A site that mixes aromatic and aliphatic side chains with lysines and arginines poses a double problem: a partner has to cover water-shy surface while accommodating positive charges that are costly to bury. Such is the largely helical site considered here, on a bacterial sigma-70 family RNA polymerase sigma factor. Every structure and verdict below comes from computation, not from measurement.

Target sequence: MENLVKKAKSGDSNAFSQLIRMNTQSMYKVAWAYLKNDEDVADAISETILNCYEKLSTLKKDSYFKTWMIRILINNCNEMLRHKGRVFPAVEMEEGTFEEPGYLDCEWKEILASLDEKYKTVILLYYSKALSVKEIAALLGISQNTVLTRLSRARKQLRAEYEGGYIHG

Starting design, a 78-residue minibinder: MKKKPSKEEVREVFESVRDLYADELEEYAEERGEPPEEIDLEDFLLNLYFRNLMYRPLVEKNPELQEAYEKLKKLFGR

Structure prediction before any mutation:
């Protein structure tokens, strides 16, 4: 990867295309975790590719390319989520369902809504299966142990809502 | 109103899904530097539950995965 990053920085379009191809599955997995909609995923990835092409010269270390690209992707995903919430279709007179009813997982949405923001990010990245614990730690600027602790605490929030001893079929 | 699952309930569900999730068990243990026989079974099953929620469209289309999801949901869901 680093050799391709060096070539892409010097203007080699084939090297840039290879970098994108090597990371397309990871981008898809992360974007899907946030957006849950194939059209939105495609839009976020396209915007991210453009941003990477325009900003590649600002990448300080070639070895950081994947986490740098994923950070851009996450920002684009969050911007799309904010935009959909604020720019409801032209008719904004009624307080209806502002979220598009494409994919609605009430259980998952409720669990995510109950988590502190720092836990939401780690949960989305971990369960996307696009990044290892080590890569998540690098992306967030925290230790691997902190990643594992945040995952455990997020899961324990759900567990803490229960009382023991309930046996049911 | 959900109650915390008993140690026995957690063990029963784990045994019922362990073969299906053998690779995930190995991954979970490796990430924590723990032998698979020493992990926190409840946390491991919670980890599987979160994973199944993330990928629910795929889980719904596979009867074996959907059955496992229902067991996890019964243990931890609303």
């Amino acid at each position: 990867m680093e050799n391709l990053v060096k070539k892409a920085k010097s203007g080699d379009s084939n090297a840039f295309s290879q970098l994108i191809r090597m990371n397309t599955q990871s981008m898809y997995k992360v974007a899907w975790a946030y957006l849950k909609n194939d059209e939105d995923v495609a839009d976020a990835i396209s915007e991210t590719i453009l941003n990477c092409y325009e900003k590649l010269s600002t990448l300080k270390k070639d070895s950081y390319f994947k986490t740098w690209m994923i950070r851009i992707l996450i920002n684009n995903c969050n911007e799309m989520l904010r935009h959909k919430g604020r720019v409801f279709p032209a008719v904004e007179m009624e307080e209806g369902t502002f979220e598009e009813p494409g994919y609605l997982d009430c259980e998952w949405k409720e669990i995510l809504a109950s988590l502190d923001e720092k836990y939401k990010t780690v949960i989305l990245l971990y369960y996307s299966k696009a990044l290892s614990v080590k890569e998540i730690a690098a992306l967030l600027g925290i230790s691997q142990n902190t990643v594992l602790t945040r995952l455990s605490r997020a899961r324990k929030q759900l567990r803490a809502e229960y009382e023991g001893g309930y046996i049911h079929g | 109103m959900k109650k915390k699952p008993s140690k026995e309930e957690v063990r029963e569900v784990f045994e019922s899904v362990r073969d299906l999730y053998a690779d995930e068990l190995e991954e979970y243990a490796e990430e924590r530097g723990e032998p698979p026989e020493e992990i926190d079974l409840e946390d491991f099953l919670l980890n599987l539950y979160f994973r199944n929620l993330m990928y629910r469209p795929l889980v719904e289309k596979n009867p074996e995965l959907q059955e496992a999801y229902e067991k996890l949901k019964k243990l931890f869901g609303r």

The binder meets the target mainly through its second helix, with further contacts from the first and third helices and the chain ends. Each variant is made from the incumbent, meaning the best design so far, and is compared with it. Edits always refer to binder residues.

In the F50→M/Y55→W variant, predicted recognition of the target is better. Both positions lie on the second helix. F50 rests against target W108, I111, I123, Y127, R155 and L158, of which the slimmer methionine keeps only I123 and Y127. W55 retains the tyrosine's hydrogen bonds to the backbone of target Y127 and S128, and trades packing on target K129 for Y28, K29, W32 and S128. New salt bridges join binder E24 to target K129 and binder D43 to target R159. The indole's wider reach plausibly helps, though neither edit is tested alone. Both pass into the new incumbent.

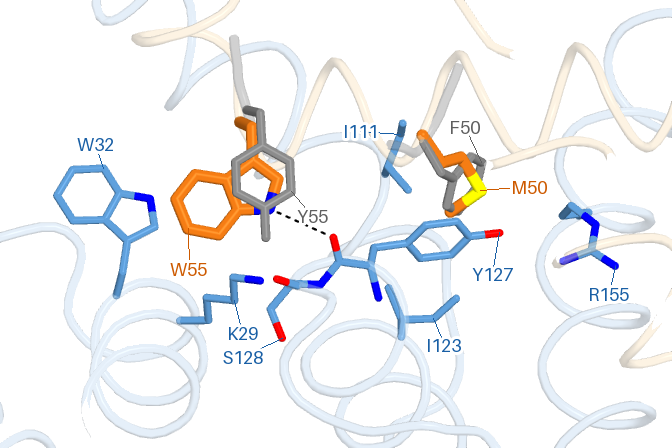
F50→M/Y55→W near target K29, W32, I123 and Y127, with old side chains gray, new ones orange and target residues blue. In every panel, a dashed line is a polar contact in that particular model; the discussion ignores those that don't recur across predictions.

Assuming the binder acquires K3→Q/D43→H, the complex is expected to be far less stable. K3, in the opening loop, has no lasting contact, whereas D43 on the second helix forms salt bridges with target R155 and R159. The variant cannot be placed reliably on the target, so its contacts are unknown. Removing a negative charge beside these arginines is a reasonable suspect. The incumbent stands.

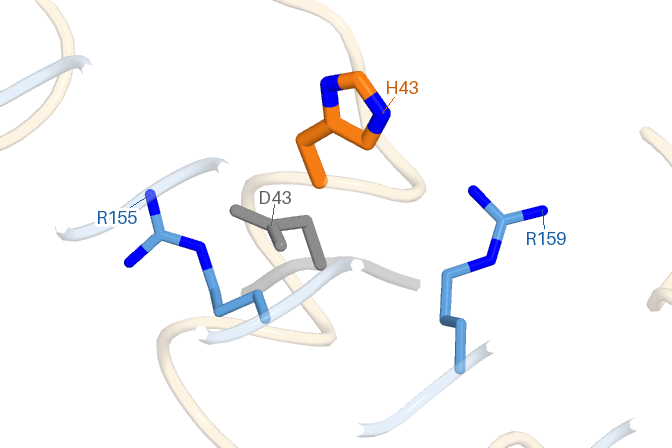
D43→H beside target R155 and R159.

The predicted outcome of E34→L/M54→F is a complex of about unchanged stability. Loop position 34 stays clear of the target either way. On the second helix, M54 lies against target A33, W108, L124, Y127 and S128, and phenylalanine keeps all but L124. Binder W55 also loses its hydrogen bond to target S128. One nonpolar side chain seems able to stand in for the other in this setting, but neither edit is kept.

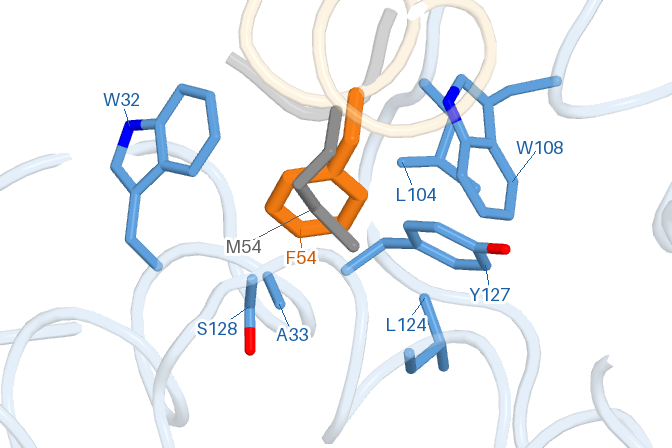
M54→F among target A33, W108, L124, Y127 and S128.

Y49→F/R51→G, compared with the incumbent, is predicted to enhance affinity. Both sit on the second helix. Y49 has no regular partner, and F49 only grazes target Y162. R51 hydrogen-bonds to the backbone of target Y126 and leans on Y127 and K129, bringing its positive charge close to that lysine's. Glycine gives up nearly all of this contact, along with the repulsion. Meanwhile binder M50 reaches target W108, although the salt bridges gained in the first variant disappear. Relief of like-charge repulsion may outweigh the losses. Both edits are carried forward.

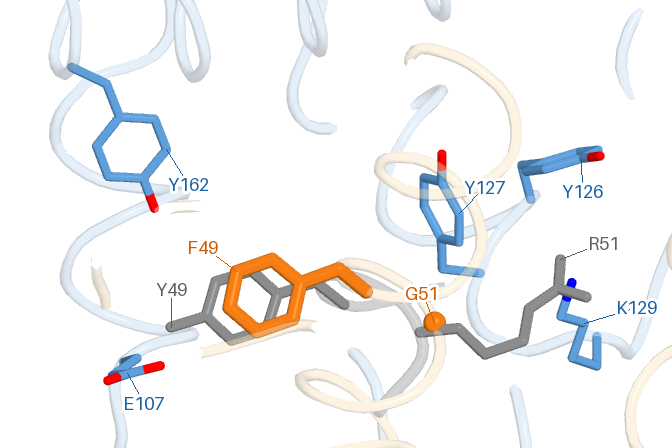
Y49→F/R51→G with target Y126, Y127, K129 and Y162.

In the M50→W/G77→F variant, modelled recognition is far poorer. M50 touches target W108, I123, Y127, R155 and L158. Tryptophan leaves W108 and I123 for R159 and Y162, while F77, in the terminal loop, meets target Y162 and E163 where glycine had no partner. The binder shifts, and its E42 and D43 lose their salt bridges to target R159 and R155. The indole may be too bulky for the space that methionine occupies. Both edits are dropped.

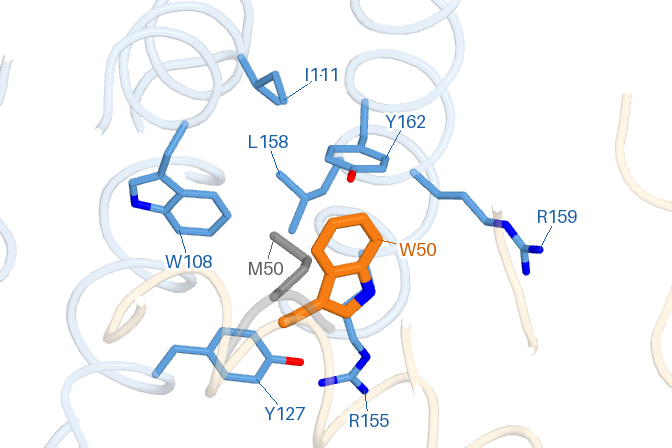
M50→W amid target W108, Y127, R155, L158, R159 and Y162.

With R32→N/F76→L/G77→F, the complex is expected to be more stable. On the first helix, R32 holds a positive charge near target R155, while neutral asparagine makes no contact. At the end of the third helix, F76 lies on target Y162; leucine instead packs against target R159 and hydrogen-bonds to it through the backbone. F77 now covers target R159 and Y162, and the binder settles into a shifted position. Less repulsion and a better-fitting tail are both plausible causes, and they cannot be separated. This variant becomes the incumbent.

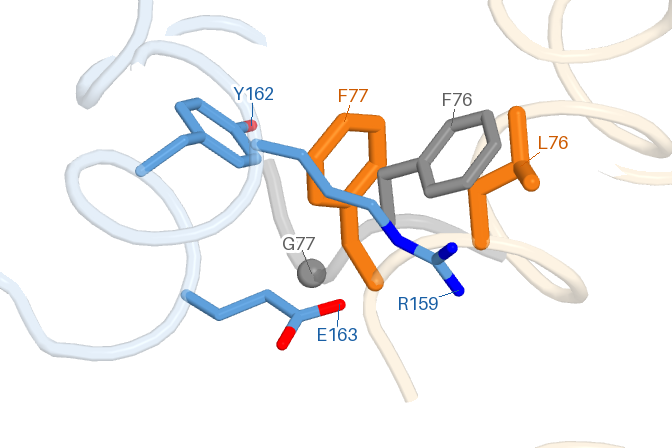
F76→L/G77→F next to target R159, Y162 and E163.

The computed outcome of N47→D/M54→F is a strongly destabilized complex. N47, on the second helix, hydrogen-bonds to target Y127 and R155. Aspartate keeps the first bond and replaces the second with a salt bridge. F54 gains target S128 but loses A33 and the backbone hydrogen bond to K36. The binder moves, and its W55 leaves target Y28. Since M54→F was tolerated in an earlier background, suspicion leans toward the aspartate, whose charge may be costly to bury even beside an arginine. The incumbent remains.

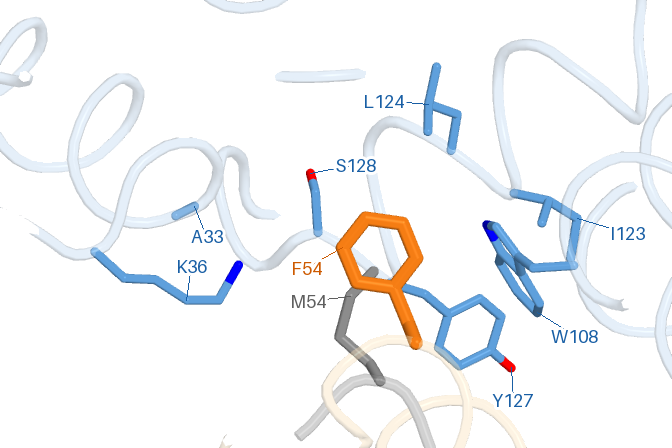
M54→F with target A33, K36, W108, L124, Y127 and S128.

R56→Q/E60→K is predicted to roughly preserve the incumbent's affinity. R56 and E60, late in the second helix, only brush target Y103, and neither replacement keeps a steady contact. Binder W55 again loses target Y28, so that loss need not be serious. These positions appear peripheral enough to accept a change of charge. The edits are not retained.

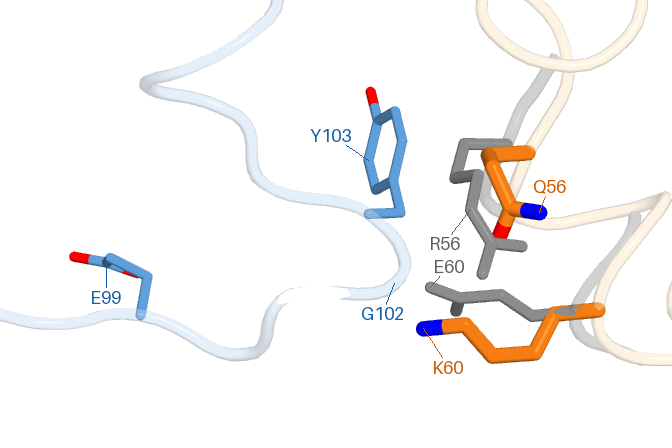
R56→Q/E60→K near target E99, G102 and Y103.

In the N47→Y/M54→W variant, predicted recognition is much poorer. Y47 still lies against target Y127 and R155, but exchanges the asparagine's hydrogen bonds to them for one to target Y126. W54 keeps the methionine's packing partners and adds target S128, bonding to the backbone of target Y127 while the bond to K36 goes. The binder is displaced, which suggests that the large rings crowd the interface despite the added contacts. Neither edit is adopted.

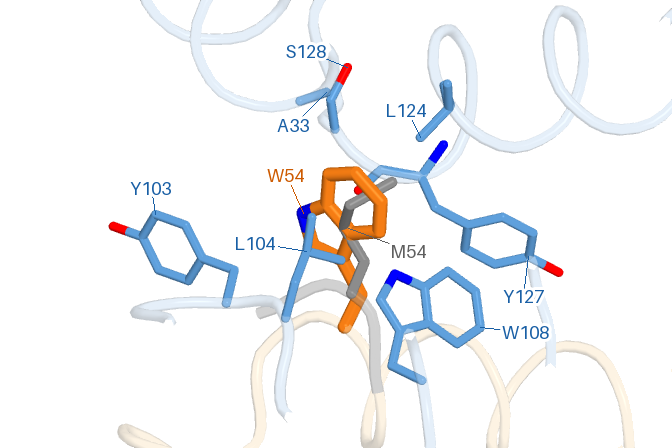
M54→W among target A33, W108, L124, Y127 and S128.

Should the binder acquire M54→F/L76→Y, the modelled complex becomes far less stable. F54 holds on to target A33, W108, L124 and Y127 but lacks the backbone hydrogen bond to K36. Y76 turns to target Y162, abandoning the leucine's packing and backbone bond with R159. Losing the hold on that arginine may be the greater cost, although phenylalanine could also suit this incumbent less than the earlier one. The incumbent is unchanged.

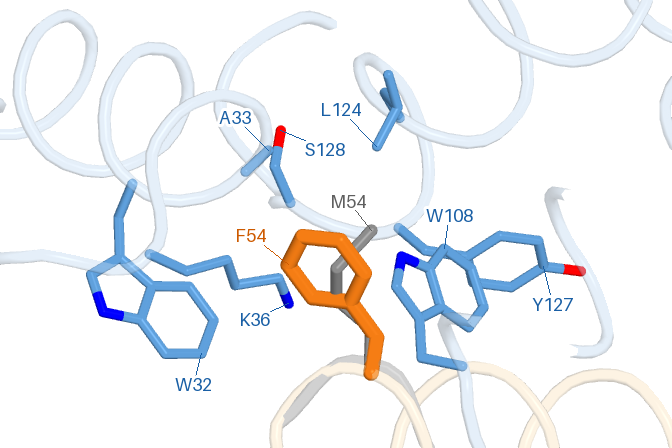
M54→F beside target W32, A33, K36, W108 and Y127.

The predicted outcome of L46→D/L75→E is severe destabilization. L46, on the second helix, rests on target R155 and R159, and aspartate keeps both contacts while adding a salt bridge to R159. On the third helix, L75 skims target R159 and glutamate does not engage it. Binder N47 loses its hydrogen bond to target R155. Arginine has a nonpolar stem as well as a charged tip, and leucine may serve by covering those stems. The variant is set aside.

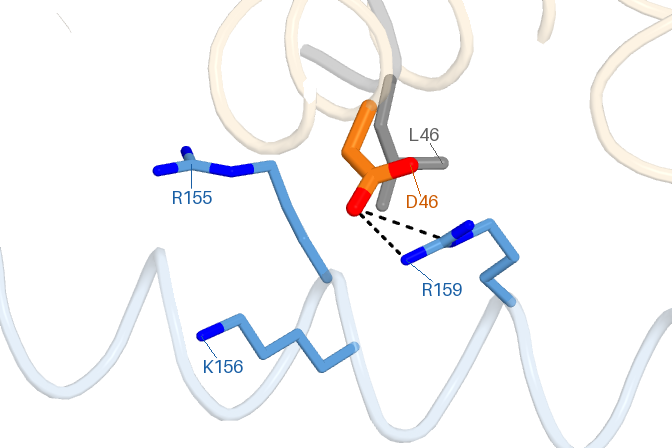
L46→D facing target R155, K156 and R159.

L46→M/G51→Q, set against the incumbent, is predicted to leave affinity about the same. M46 keeps target R155 and R159 and extends to L158. Q51 lies on target Y127 and K129, where glycine hardly reached Y127, without restoring the original positive charge. The binder shifts, its M50 losing target R155 and its F77 losing target R159. Gains and losses seem to cancel, and the incumbent stays.

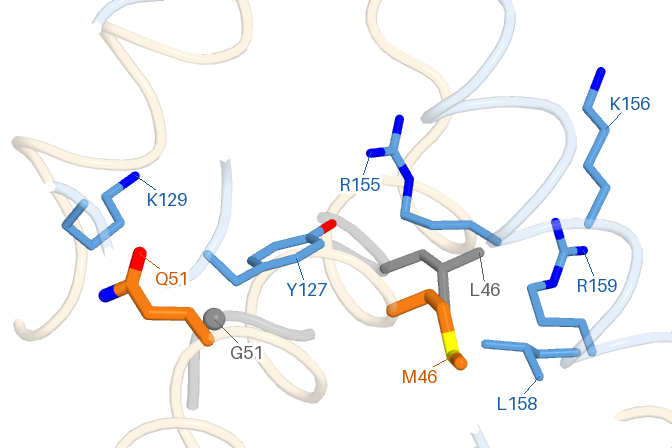
L46→M/G51→Q with target Y127, K129, R155, L158 and R159.

In the E42→D/M54→I/Q66→L variant, computed recognition is poorer. E42, on the second helix, forms a salt bridge with target R159, which the shorter aspartate scarcely reaches. Branched I54 keeps target A33, K36, W108 and Y127 but misses L124. Position 66, on the third helix, is out of contact in both forms. Reduced reach at 42, 54 or both is a likely explanation. None of the edits is kept.

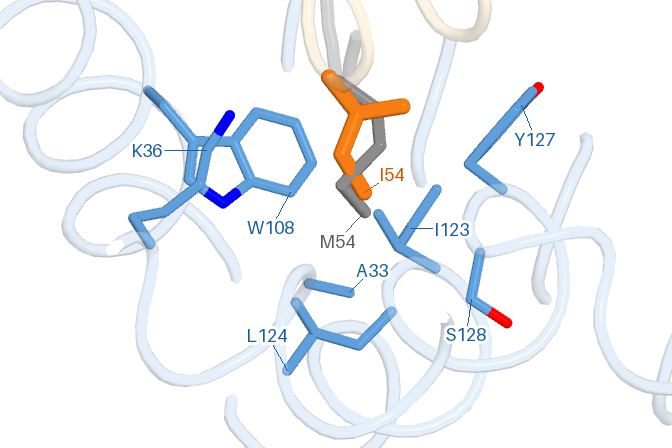
M54→I near target A33, K36, W108, L124 and Y127.

Assuming the binder takes on N47→E/G51→L/M54→E, the complex is predicted to be far less stable. No dependable bound arrangement emerges, so only the old contacts offer clues. The edits put one carboxylate where N47 bonds to target Y127 and R155, another among target A33, W108 and L124, and added bulk beside target Y127. Charge in the methionine's nonpolar surroundings seems especially unfavorable. The incumbent holds.

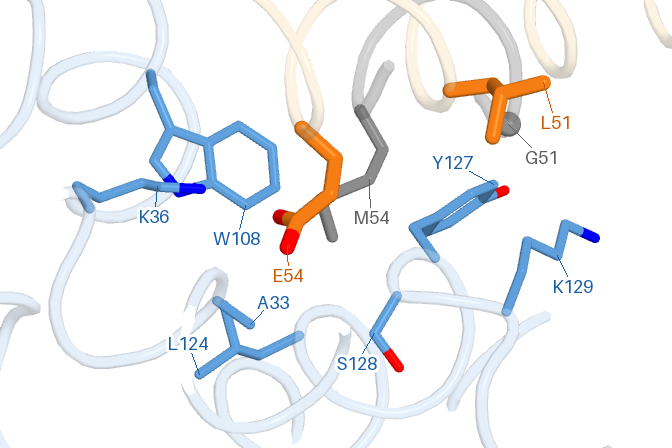
G51→L/M54→E with target A33, W108, L124, Y127 and K129.

The modelled outcome of E31→M/N47→W/R56→V is a greatly destabilized complex. On the first helix, E31 hydrogen-bonds to target Y126 and touches V133; methionine packs against target Y126 and L148 without that bond. W47 bonds to target Y126 in place of Y127 and R155, and V56 meets target L104 instead of brushing Y103. The binder changes position. The resemblance to N47→Y suggests that a large ring fits poorly at 47, though the other edits may contribute. All are discarded.

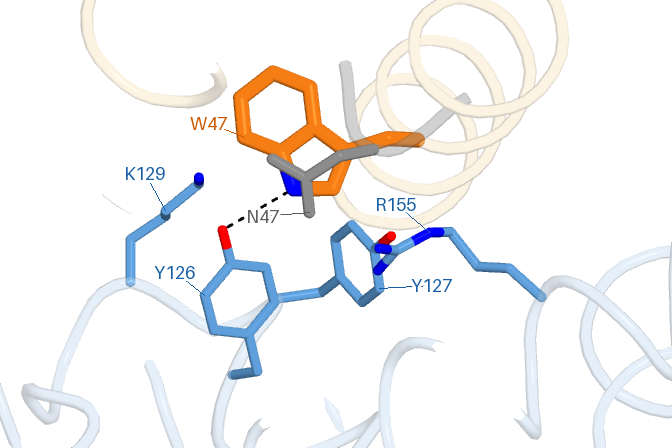
N47→W beside target Y126, Y127, K129 and R155.

P5→R/L53→K, relative to the incumbent, is predicted to reduce affinity sharply. P5, in the opening loop, lightly touches target R159, while L53 on the second helix sits against target W108 and I111. The variant's placement is too uncertain to assign contacts. Lysine would bring charge onto a hydrophobic patch, and arginine could repel target R159, so either may be responsible. Neither is carried forward.

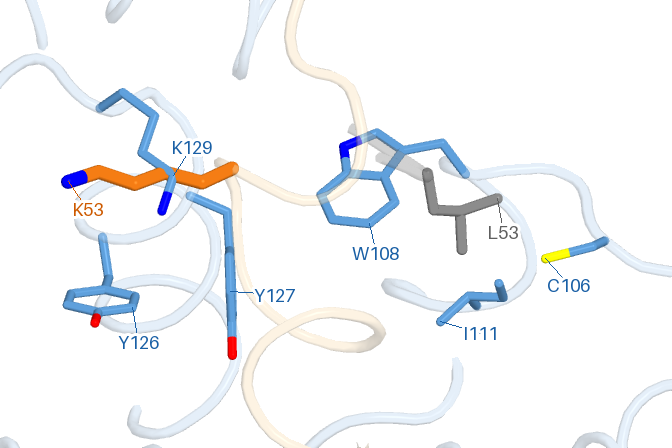
L53→K, laid onto the earlier design's pose, with target C106, W108 and I111.

In the D43→S/Y69→E variant, recognition is expected to be poorer. Serine forfeits the aspartate's salt bridge to target R155, and binder N47 also loses its hold on that arginine. On the third helix, Y69 has only a glancing contact with target Y103, and glutamate has no steady one. Together with the D43→H variant, this suggests that the carboxylate at 43 matters, perhaps by positioning target R155. The incumbent is retained.

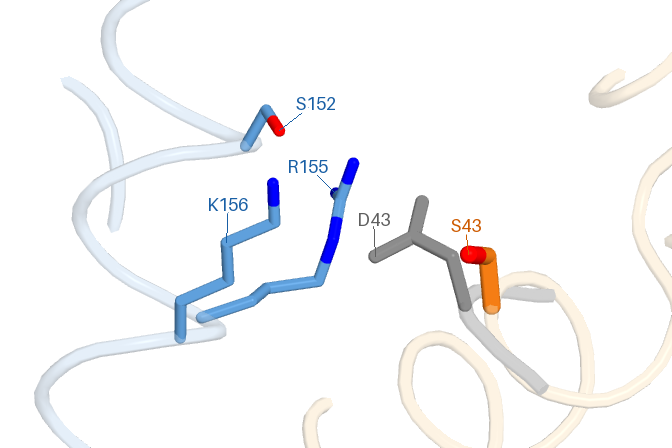
D43→S near target S152, R155 and K156.

If the binder acquires M54→I/P57→A/L76→N, the predicted complex is far less stable. In the incumbent, M54 nestles among target A33, W108, L124 and Y127, P57 on the second helix just reaches target W32, and L76 holds target R159. The variant yields no trustworthy placement, so contacts cannot explain the result. M54→I appeared earlier with a milder loss, hinting that the polar residue at 76 or the removal of proline adds to the damage. The edits are not taken up.

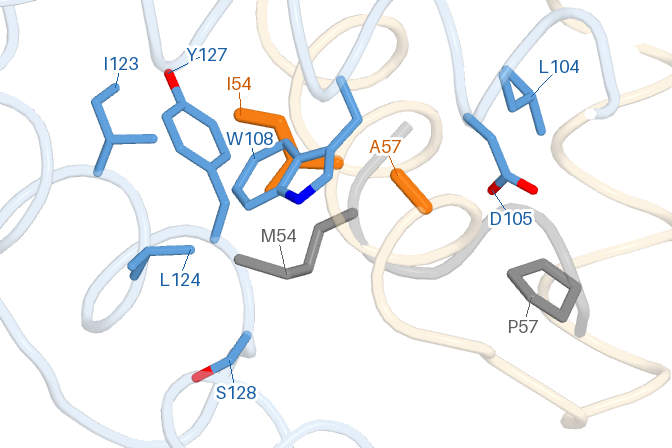
M54→I/P57→A with target L104, W108, L124 and Y127.

The best design overall is the incumbent established by the sixth variant. It carries R32→N/Y49→F/F50→M/R51→G/Y55→W/F76→L/G77→F, has a confidently modelled interface, and is predicted to bind far better than the starting design.

Final sequence: MKKKPSKEEVREVFESVRDLYADELEEYAEENGEPPEEIDLEDFLLNLFMGNLMWRPLVEKNPELQEAYEKLKKLLFR

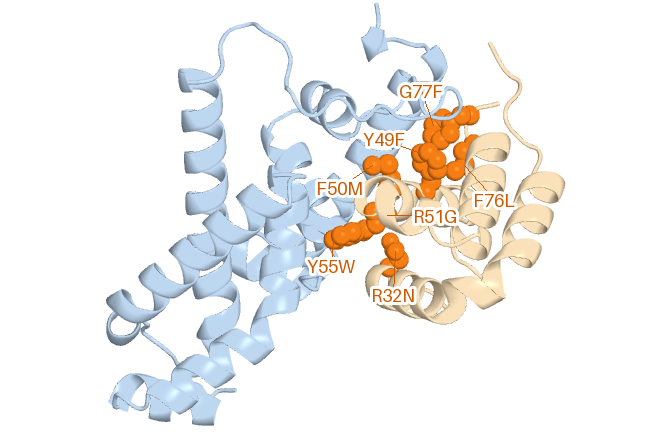
The whole final complex, with the target pale blue, the binder pale orange and the side chains that differ from the start as orange spheres.

The predictions favor a binder whose second helix presents a nonpolar face of moderate bulk: M50 against target I123, Y127 and L158, L53 against target W108 and I111, and M54 among target A33, W108, L124 and Y127. Large rings are favored at the flanks, with W55 on target Y28, K29 and W32, and F77 on target R159 and Y162.

Around target R155 and R159, the preferred chemistry depends on position. Binder E42 and D43 supply carboxylates, leucine or methionine at 46 and leucine at 76 supply nonpolar cover, and the small neutral amide of N47 links target R155 and Y127. Binder E31 adds a hydrogen bond to target Y126, and neutral residues at 32 and 51 avoid facing the target's positive charges with more of the same.

Because every variant combines edits, the warnings for single positions are inferences. The predictions disfavor charge at binder positions 46, 47, 53 and 54, large rings at 47, tryptophan at 50, a shorter acid at 42, loss of the acid at 43, and tyrosine or asparagine at 76. No variant that replaces M54 improves on its incumbent, and an added salt bridge or a longer set of contacts does not by itself bring better predicted binding.